# Fitting a helical minibinder to a galactitol PTS protein

The target is the galactitol-specific PTS system IIB component from the Terrabacteria group, part of a bacterial sugar-uptake system.

Target sequence: MKHILMACGTGICTSSAVRERVCQLLDERGYAGRYDVTQCKMADVPELADSHDFLIAVTLIPGTLDIPYVNGIPFLTGGDTSTSERTLLALMNAPSRARDAACCCA

Starting minibinder, 92 residues: PPAAERKYRRELQSLKRDALEQLRQYIRENGGKITDEQAQSILDDFLDGIQEVAEEMIRRDPENARIIRRHLREVRRELPREVARIVRRANS

The site spans the target's loop from Thr59 to Gly63 and a helical patch around Ile73 and Thr77, with Thr10, Lys41 and Ala43 along one edge. The binder meets it with its first two helices.

Every structure and outcome here is computed rather than measured, by comparing predicted interfaces. Each round makes one or two replacements in the binder and compares the variant with the template, the best design so far.

## The central loop and helical patch

Round 1 is Ile42→Thr + Asp45→Asn, on the binder's second helix. Ile42 rests against target Ile73 and Thr77, while Asp45 hydrogen-bonds with target Thr59. Should we expect the pair to boost binding?

Result: No, expect a decline. The variant has no reliable pose. Threonine may cover the patch less well than the larger, nonpolar isoleucine, but neither replacement is tested alone.

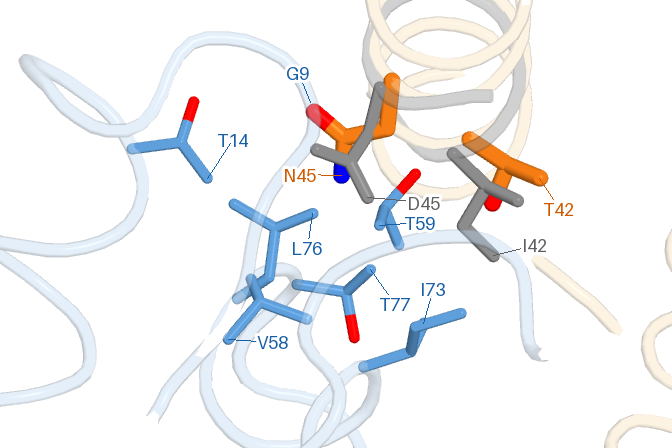
Ile42→Thr + Asp45→Asn laid onto the template's pose near target Thr59, Ile73 and Thr77, with old side chains gray, new ones orange and target residues blue. Here and below, any dashes link polar atoms that lie close in one sampled model; some don't hold up in repeat predictions, and the text doesn't count them.

Round 2 makes Asp18→Ile on the first helix, where the aspartate hydrogen-bonds to the backbone of target Gly63. Does this belong in an affinity-maturation campaign?

Result: No, it is predicted to undermine binding. The binder's placement becomes uncertain. Isoleucine's side chain cannot hydrogen-bond, so losing the link to the loop is a plausible cause.

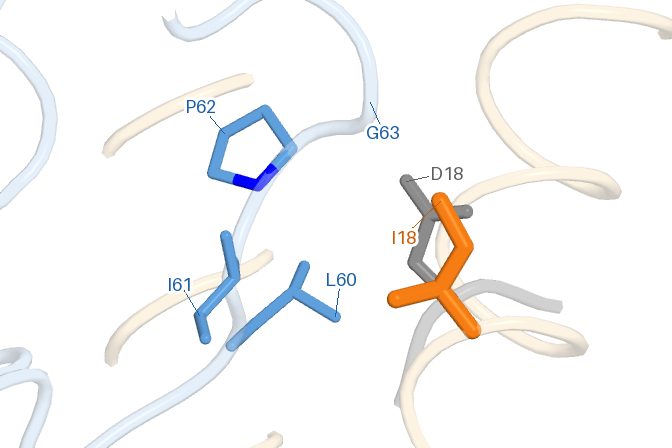
Asp18→Ile beside target Pro62 and Gly63.

Round 3 tries Ser41→Ile on the second helix, where the serine only grazes target Leu76. Does it weaken binding?

Result: No, predicted binding is far stronger, and this variant becomes the template. Binder Ile41 lies against both Leu76 and Thr77 of the target. A larger hydrophobic side chain probably buries surface that the small, polar serine leaves exposed.

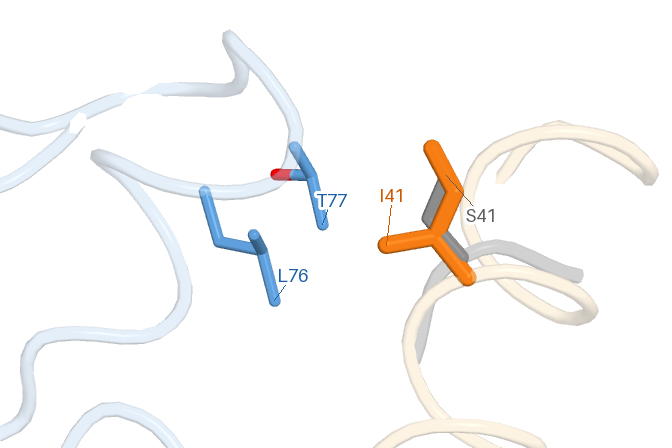
Ser41→Ile beside target Leu76 and Thr77.

Round 4 combines Asp18→Asn + Phe46→Ile. Binder Asp18 bonds to the target's Gly63 backbone, and Phe46, on the second helix, leans on target Leu60. With these swapped in, does the binder hold on any differently?

Result: Yes, it is predicted to lose much of its hold. No dependable pose emerges. Removing the charge, the aromatic ring or both could be responsible.

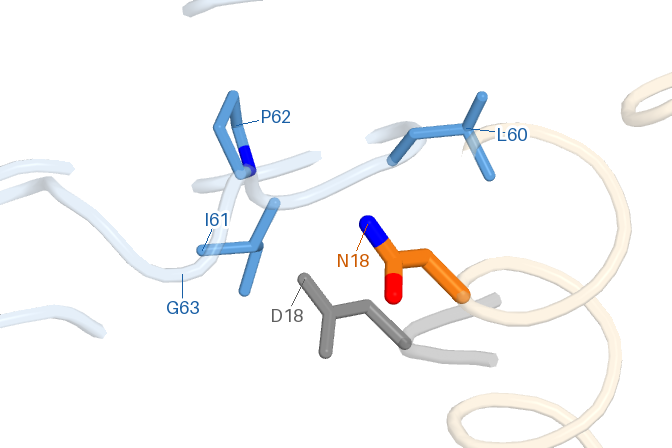
Asp18→Asn near target Leu60 through Gly63.

Round 5 is Leu15→Phe, at a first-helix position nestled against target Leu60 and Pro62. Would the binder hold more firmly with phenylalanine here?

Result: No, far less firmly in the prediction. The complex is too uncertain to read contacts from, but a broad, rigid ring may not fit the space that leucine occupies.

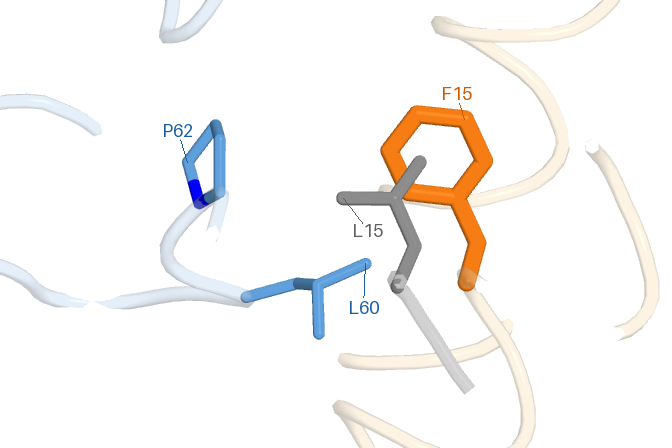
Leu15→Phe beside target Leu60 and Pro62.

## Along the binder's second helix

Round 6 pairs Asp48→Arg + Glu56→Asp. In the template, Asp48 just brushes target Thr10, and Glu56 has no consistent partner. Is a boost in binding likely?

Result: No, a decline is expected. Arg48 skims target Thr10 and Gly11, and Asp56 meets target Ala43. Binder Arg59 also comes near target Lys41. Repulsion between these positive charges might contribute, but the contacts give no clear explanation.

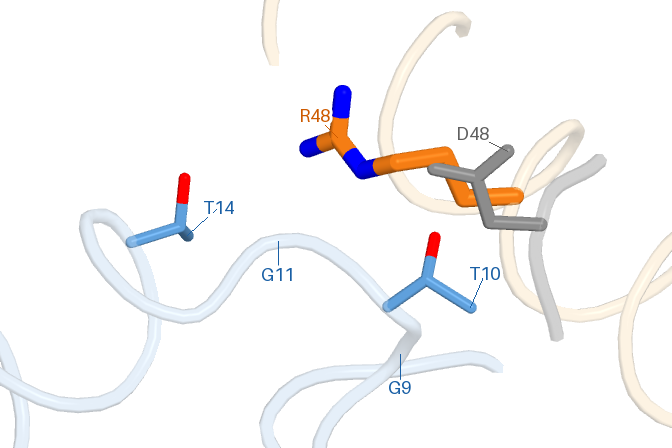
Asp48→Arg near target Thr10 and Gly11.

Round 7 makes Val53→Leu, where the valine has no lasting contact with the target. Should it go forward into affinity maturation?

Result: Yes, it seems to boost modelled binding, and it joins the template. Leu53 reaches target Ala43, suggesting that the extra length spans a gap. Binder Arg60 gains a salt bridge with target Glu47. Binder Arg59 again approaches target Lys41, so that pairing does not rule out a gain.

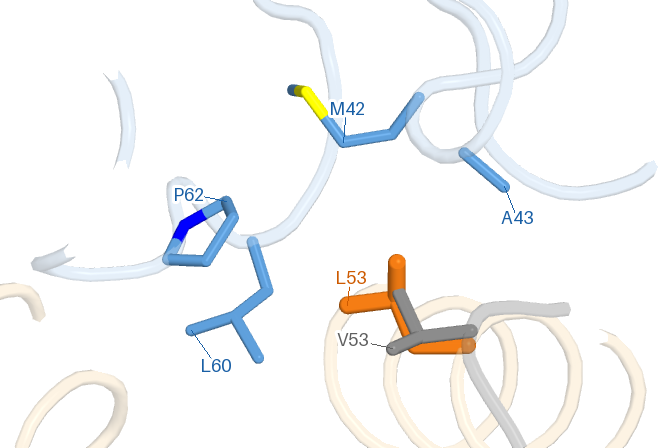
Val53→Leu near target Met42, Ala43 and Pro62.

Round 8 brings Asp45→Val + Phe46→Tyr. In the current template, Asp45 touches target Leu76, and Phe46 sits against target Thr59, Leu60 and Ile73. Does the pair weaken binding?

Result: No, it strengthens predicted binding, and both replacements enter the template. Val45 contacts target Thr59 and Ile73, while Tyr46 keeps a ring against Leu60 and Ile73. Binder Arg60 loses its salt bridge. Removing a charge from a largely nonpolar surface may help, as may the tyrosine, but their contributions cannot be separated.

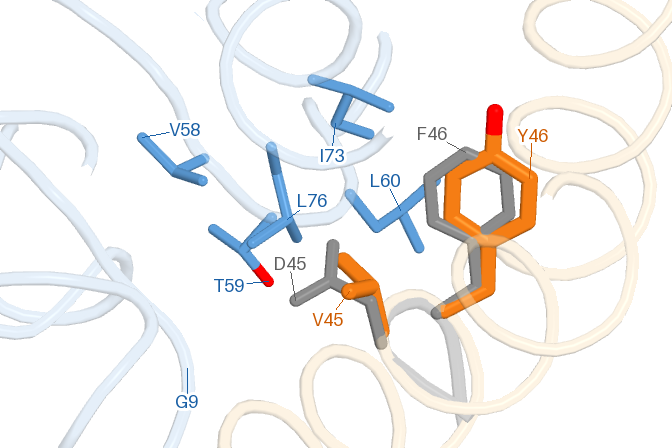
Asp45→Val + Phe46→Tyr near target Thr59, Leu60 and Ile73.

## The edges of the site and their neighbors

Round 9 tests Ile41→Met + Glu52→Asp. Binder Ile41 covers target Leu76 and Thr77, and Glu52 lies along target Lys41. Does swapping them change the binder's hold?

Result: Not really, the predicted hold is as before, so the template stays. Met41 covers the same residues, apparently doing isoleucine's job. Asp52 hydrogen-bonds to target Thr10, while binder Asp48 shifts its bond from Thr10 to the backbone of target Gly11.

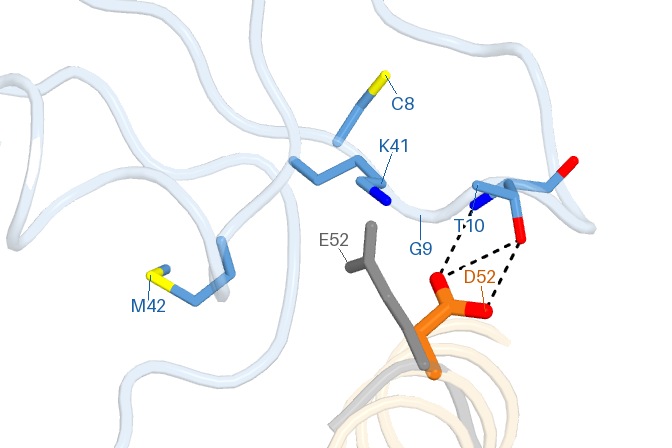
Glu52→Asp near target Thr10 and Lys41.

Round 10 is Val45→Ile + Glu56→Ala. The valine touches target Thr59 and Ile73, and the glutamate touches target Ala43. Would a binder carrying both hold more firmly?

Result: No, about as firmly by prediction. Ile45 adds target Leu76, and Ala56 hardly reaches Ala43. Binder Tyr26, Ile41 and Tyr46 each give up some contact with the helical patch, which may offset the addition.

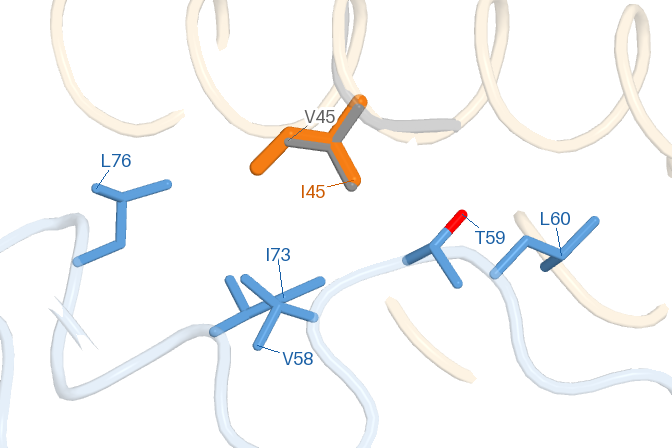
Val45→Ile near target Thr59, Ile73 and Leu76.

Round 11 makes Glu56→Leu, replacing the charged side chain next to target Ala43. Should we expect a boost in binding?

Result: No, expect no real change. Leu56 also meets Ala43, but binder Leu53 loses its contact there, so the two leucines may be competing for a small surface.

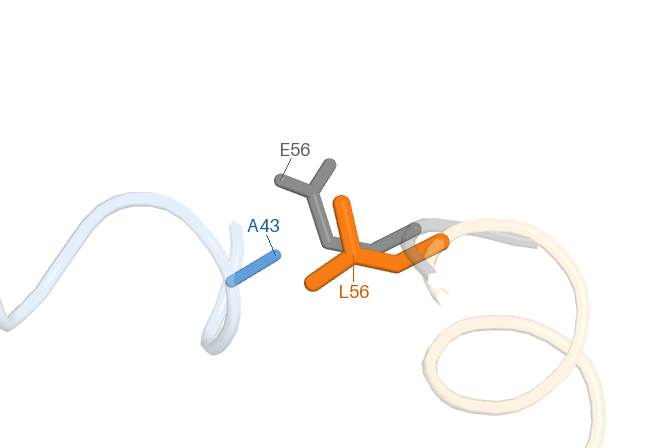
Glu56→Leu beside target Ala43.

Round 12 takes Glu56→Ala alone, shortening that same neighbor of target Ala43. Is it one to include in affinity maturation?

Result: Optional, as computed binding seems unaffected. Ala56 makes only glancing contact, and binder Glu52 gains a hydrogen bond to the target's Ala43 backbone. The glutamate at position 56 appears dispensable.

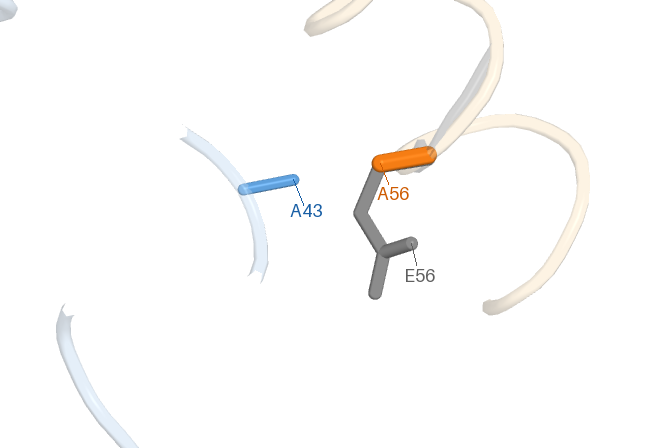
Glu56→Ala beside target Ala43.

Round 13 combines Gln38→Asp + Glu52→His, far apart on the second helix. Gln38 rests on target Thr77, and Glu52 on target Lys41. Do these replacements weaken binding?

Result: No, modelled binding looks unaffected. His52 keeps Lys41 and adds target Ala43, hydrogen-bonding to its backbone. Asp38 scarcely meets Thr77, which also loses touch with binder Tyr26 and Ile41. Gains at one end may balance losses at the other.

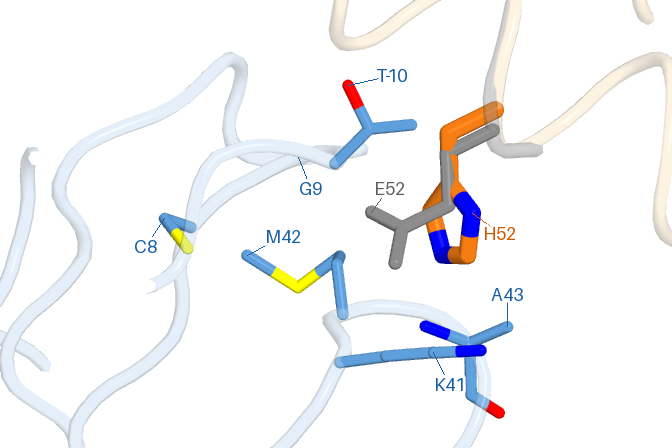
Glu52→His near target Lys41 and Ala43.

Round 14 tries Leu53→Gln, where the template's leucine lies against target Ala43 and Pro62. With glutamine swapped in, does the binder grip any differently?

Result: Not really, the predicted grip is much the same. Gln53 only brushes target Met42 and Ala43. The contacts do not explain this tolerance, though reaching farther than valine may matter more than being hydrophobic.

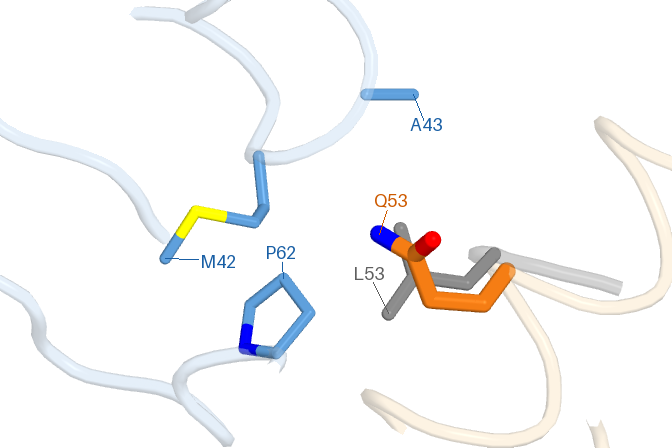
Leu53→Gln near target Met42, Ala43 and Pro62.

## Around the target's Ile73 and Thr77

Round 15 pairs Glu29→Tyr + Val45→Leu. Glu29, on the first helix, meets target Thr83, and Val45 meets target Thr59 and Ile73. Would this version hold the target more firmly?

Result: No, it is modelled to hold about as firmly. Tyr29 stays on Thr83. Leu45 touches target Ile73 and Leu76, and its backbone hydrogen-bonds to Thr59. Binder Tyr26 and Tyr46 lose some packing, so contact seems merely redistributed.

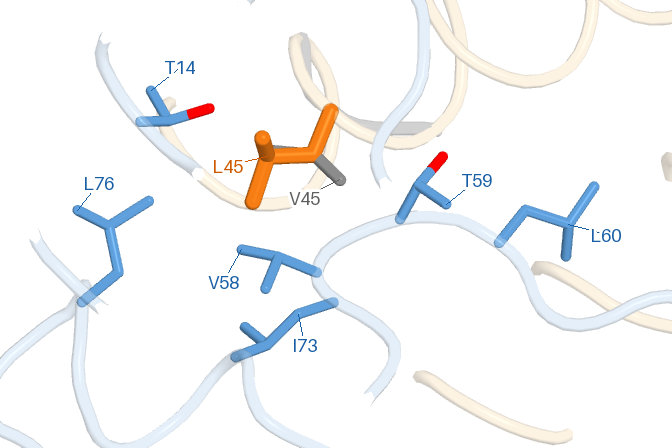
Val45→Leu near target Thr59, Ile73 and Leu76.

Round 16 isolates Val45→Ile, adding a carbon to the side chain against target Thr59 and Ile73. Is that likely to boost binding?

Result: No, little change is expected. Ile45 keeps both partners and adds target Leu76, but binder Tyr26 slips off target Ile73 and Thr77, and Tyr46 off Ile73. Extra bulk here seems to come at its neighbors' expense.

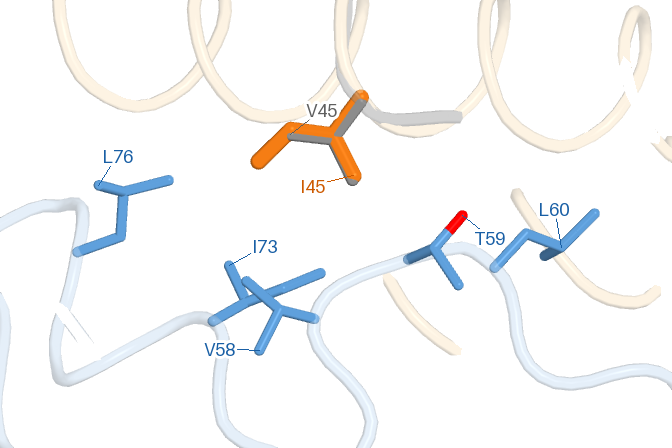
Val45→Ile beside target Thr59, Ile73 and Leu76.

Round 17 makes Gln38→Ala, trimming a side chain that rests on target Thr77. Should affinity maturation take it up?

Result: Optional, since predicted binding seems unchanged. Alanine still touches Thr77, and binder Asp18 picks up target Pro62. The glutamine's amide probably contributes little.

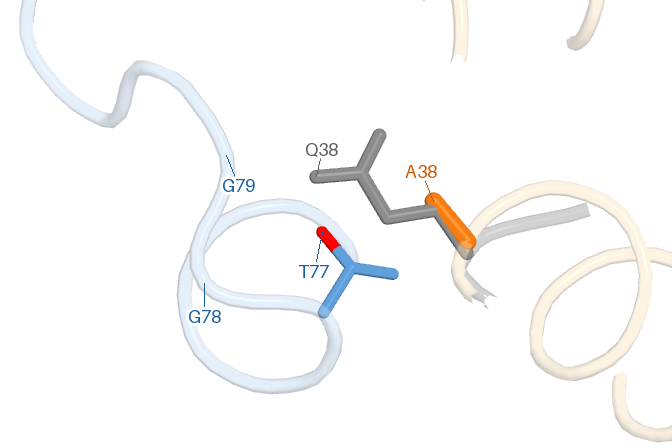
Gln38→Ala near target Thr77, Gly78 and Gly79.

Round 18 is Val45→Ser, placing a small polar group where valine contacts target Thr59 and Ile73. Does it weaken binding?

Result: No, computed binding looks unaffected. Ser45 hydrogen-bonds to the backbone of target Val58 and, through its own backbone, to Thr59. Binder Tyr46 trades target Ile73 for Thr59, and binder Arg60 regains its salt bridge with target Glu47. Polar contacts may make up for the lost packing.

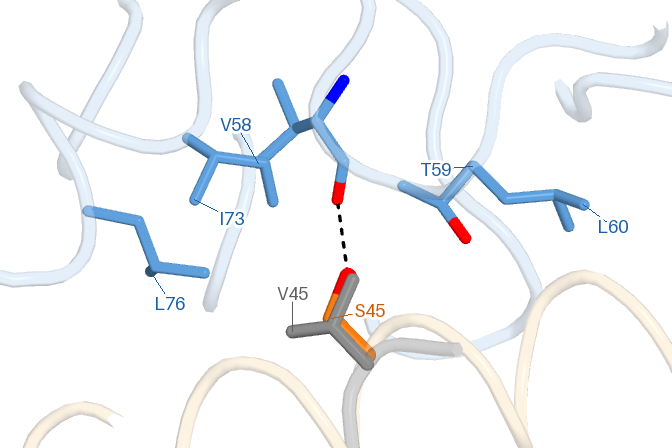
Val45→Ser near target Val58, Thr59 and Ile73.

## What this target wants from a binder

The best design is the template from round 8, carrying Ser41→Ile + Asp45→Val + Phe46→Tyr + Val53→Leu. It ranks far above the start, with a confidently predicted interface.

Final sequence: PPAAERKYRRELQSLKRDALEQLRQYIRENGGKITDEQAQIILDVYLDGIQELAEEMIRRDPENARIIRRHLREVRRELPREVARIVRRANS

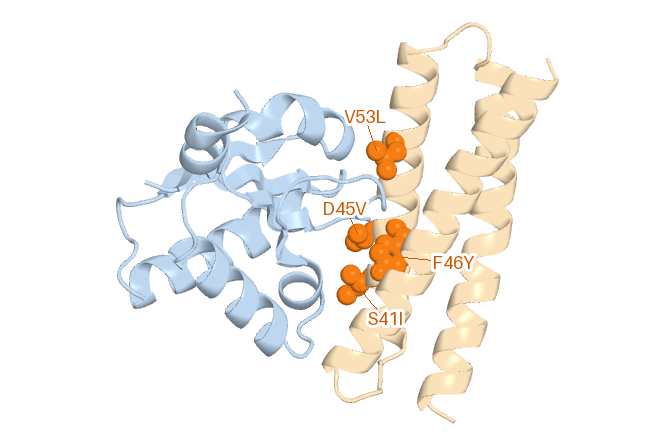
The whole final complex, with the target pale blue, the binder pale orange and side chains that differ from the start as orange spheres.

The predictions favor a sizeable hydrophobic side chain at binder position 41, over target Leu76 and Thr77, which gives the largest gain from a single replacement. At position 53, facing target Ala43, they favor more reach than valine offers, with leucine and glutamine performing alike.

Along the target's central loop, they favor keeping binder Leu15 against Leu60 and Pro62, and Asp18 bonded to the Gly63 backbone. Binder Ile42 and an aromatic ring at 46 also look worth keeping, though that evidence comes from paired replacements. Binder Gln22, Tyr26 and Asn30 supply further hydrogen bonds, and Ile50 covers target Leu60, but none of these is varied.

Binder position 45 accepts several uncharged side chains, from serine to leucine, and positions 38 and 56 tolerate alanine. Positions 29 and 52 also look permissive, judging from pairs alone.

The predictions disfavor phenylalanine at 15 and isoleucine at 18, along with Ile42→Thr + Asp45→Asn, Asp18→Asn + Phe46→Ile and Asp48→Arg + Glu56→Asp. Overall, they reward reaching target surface that is poorly covered while preserving the fit against the loop.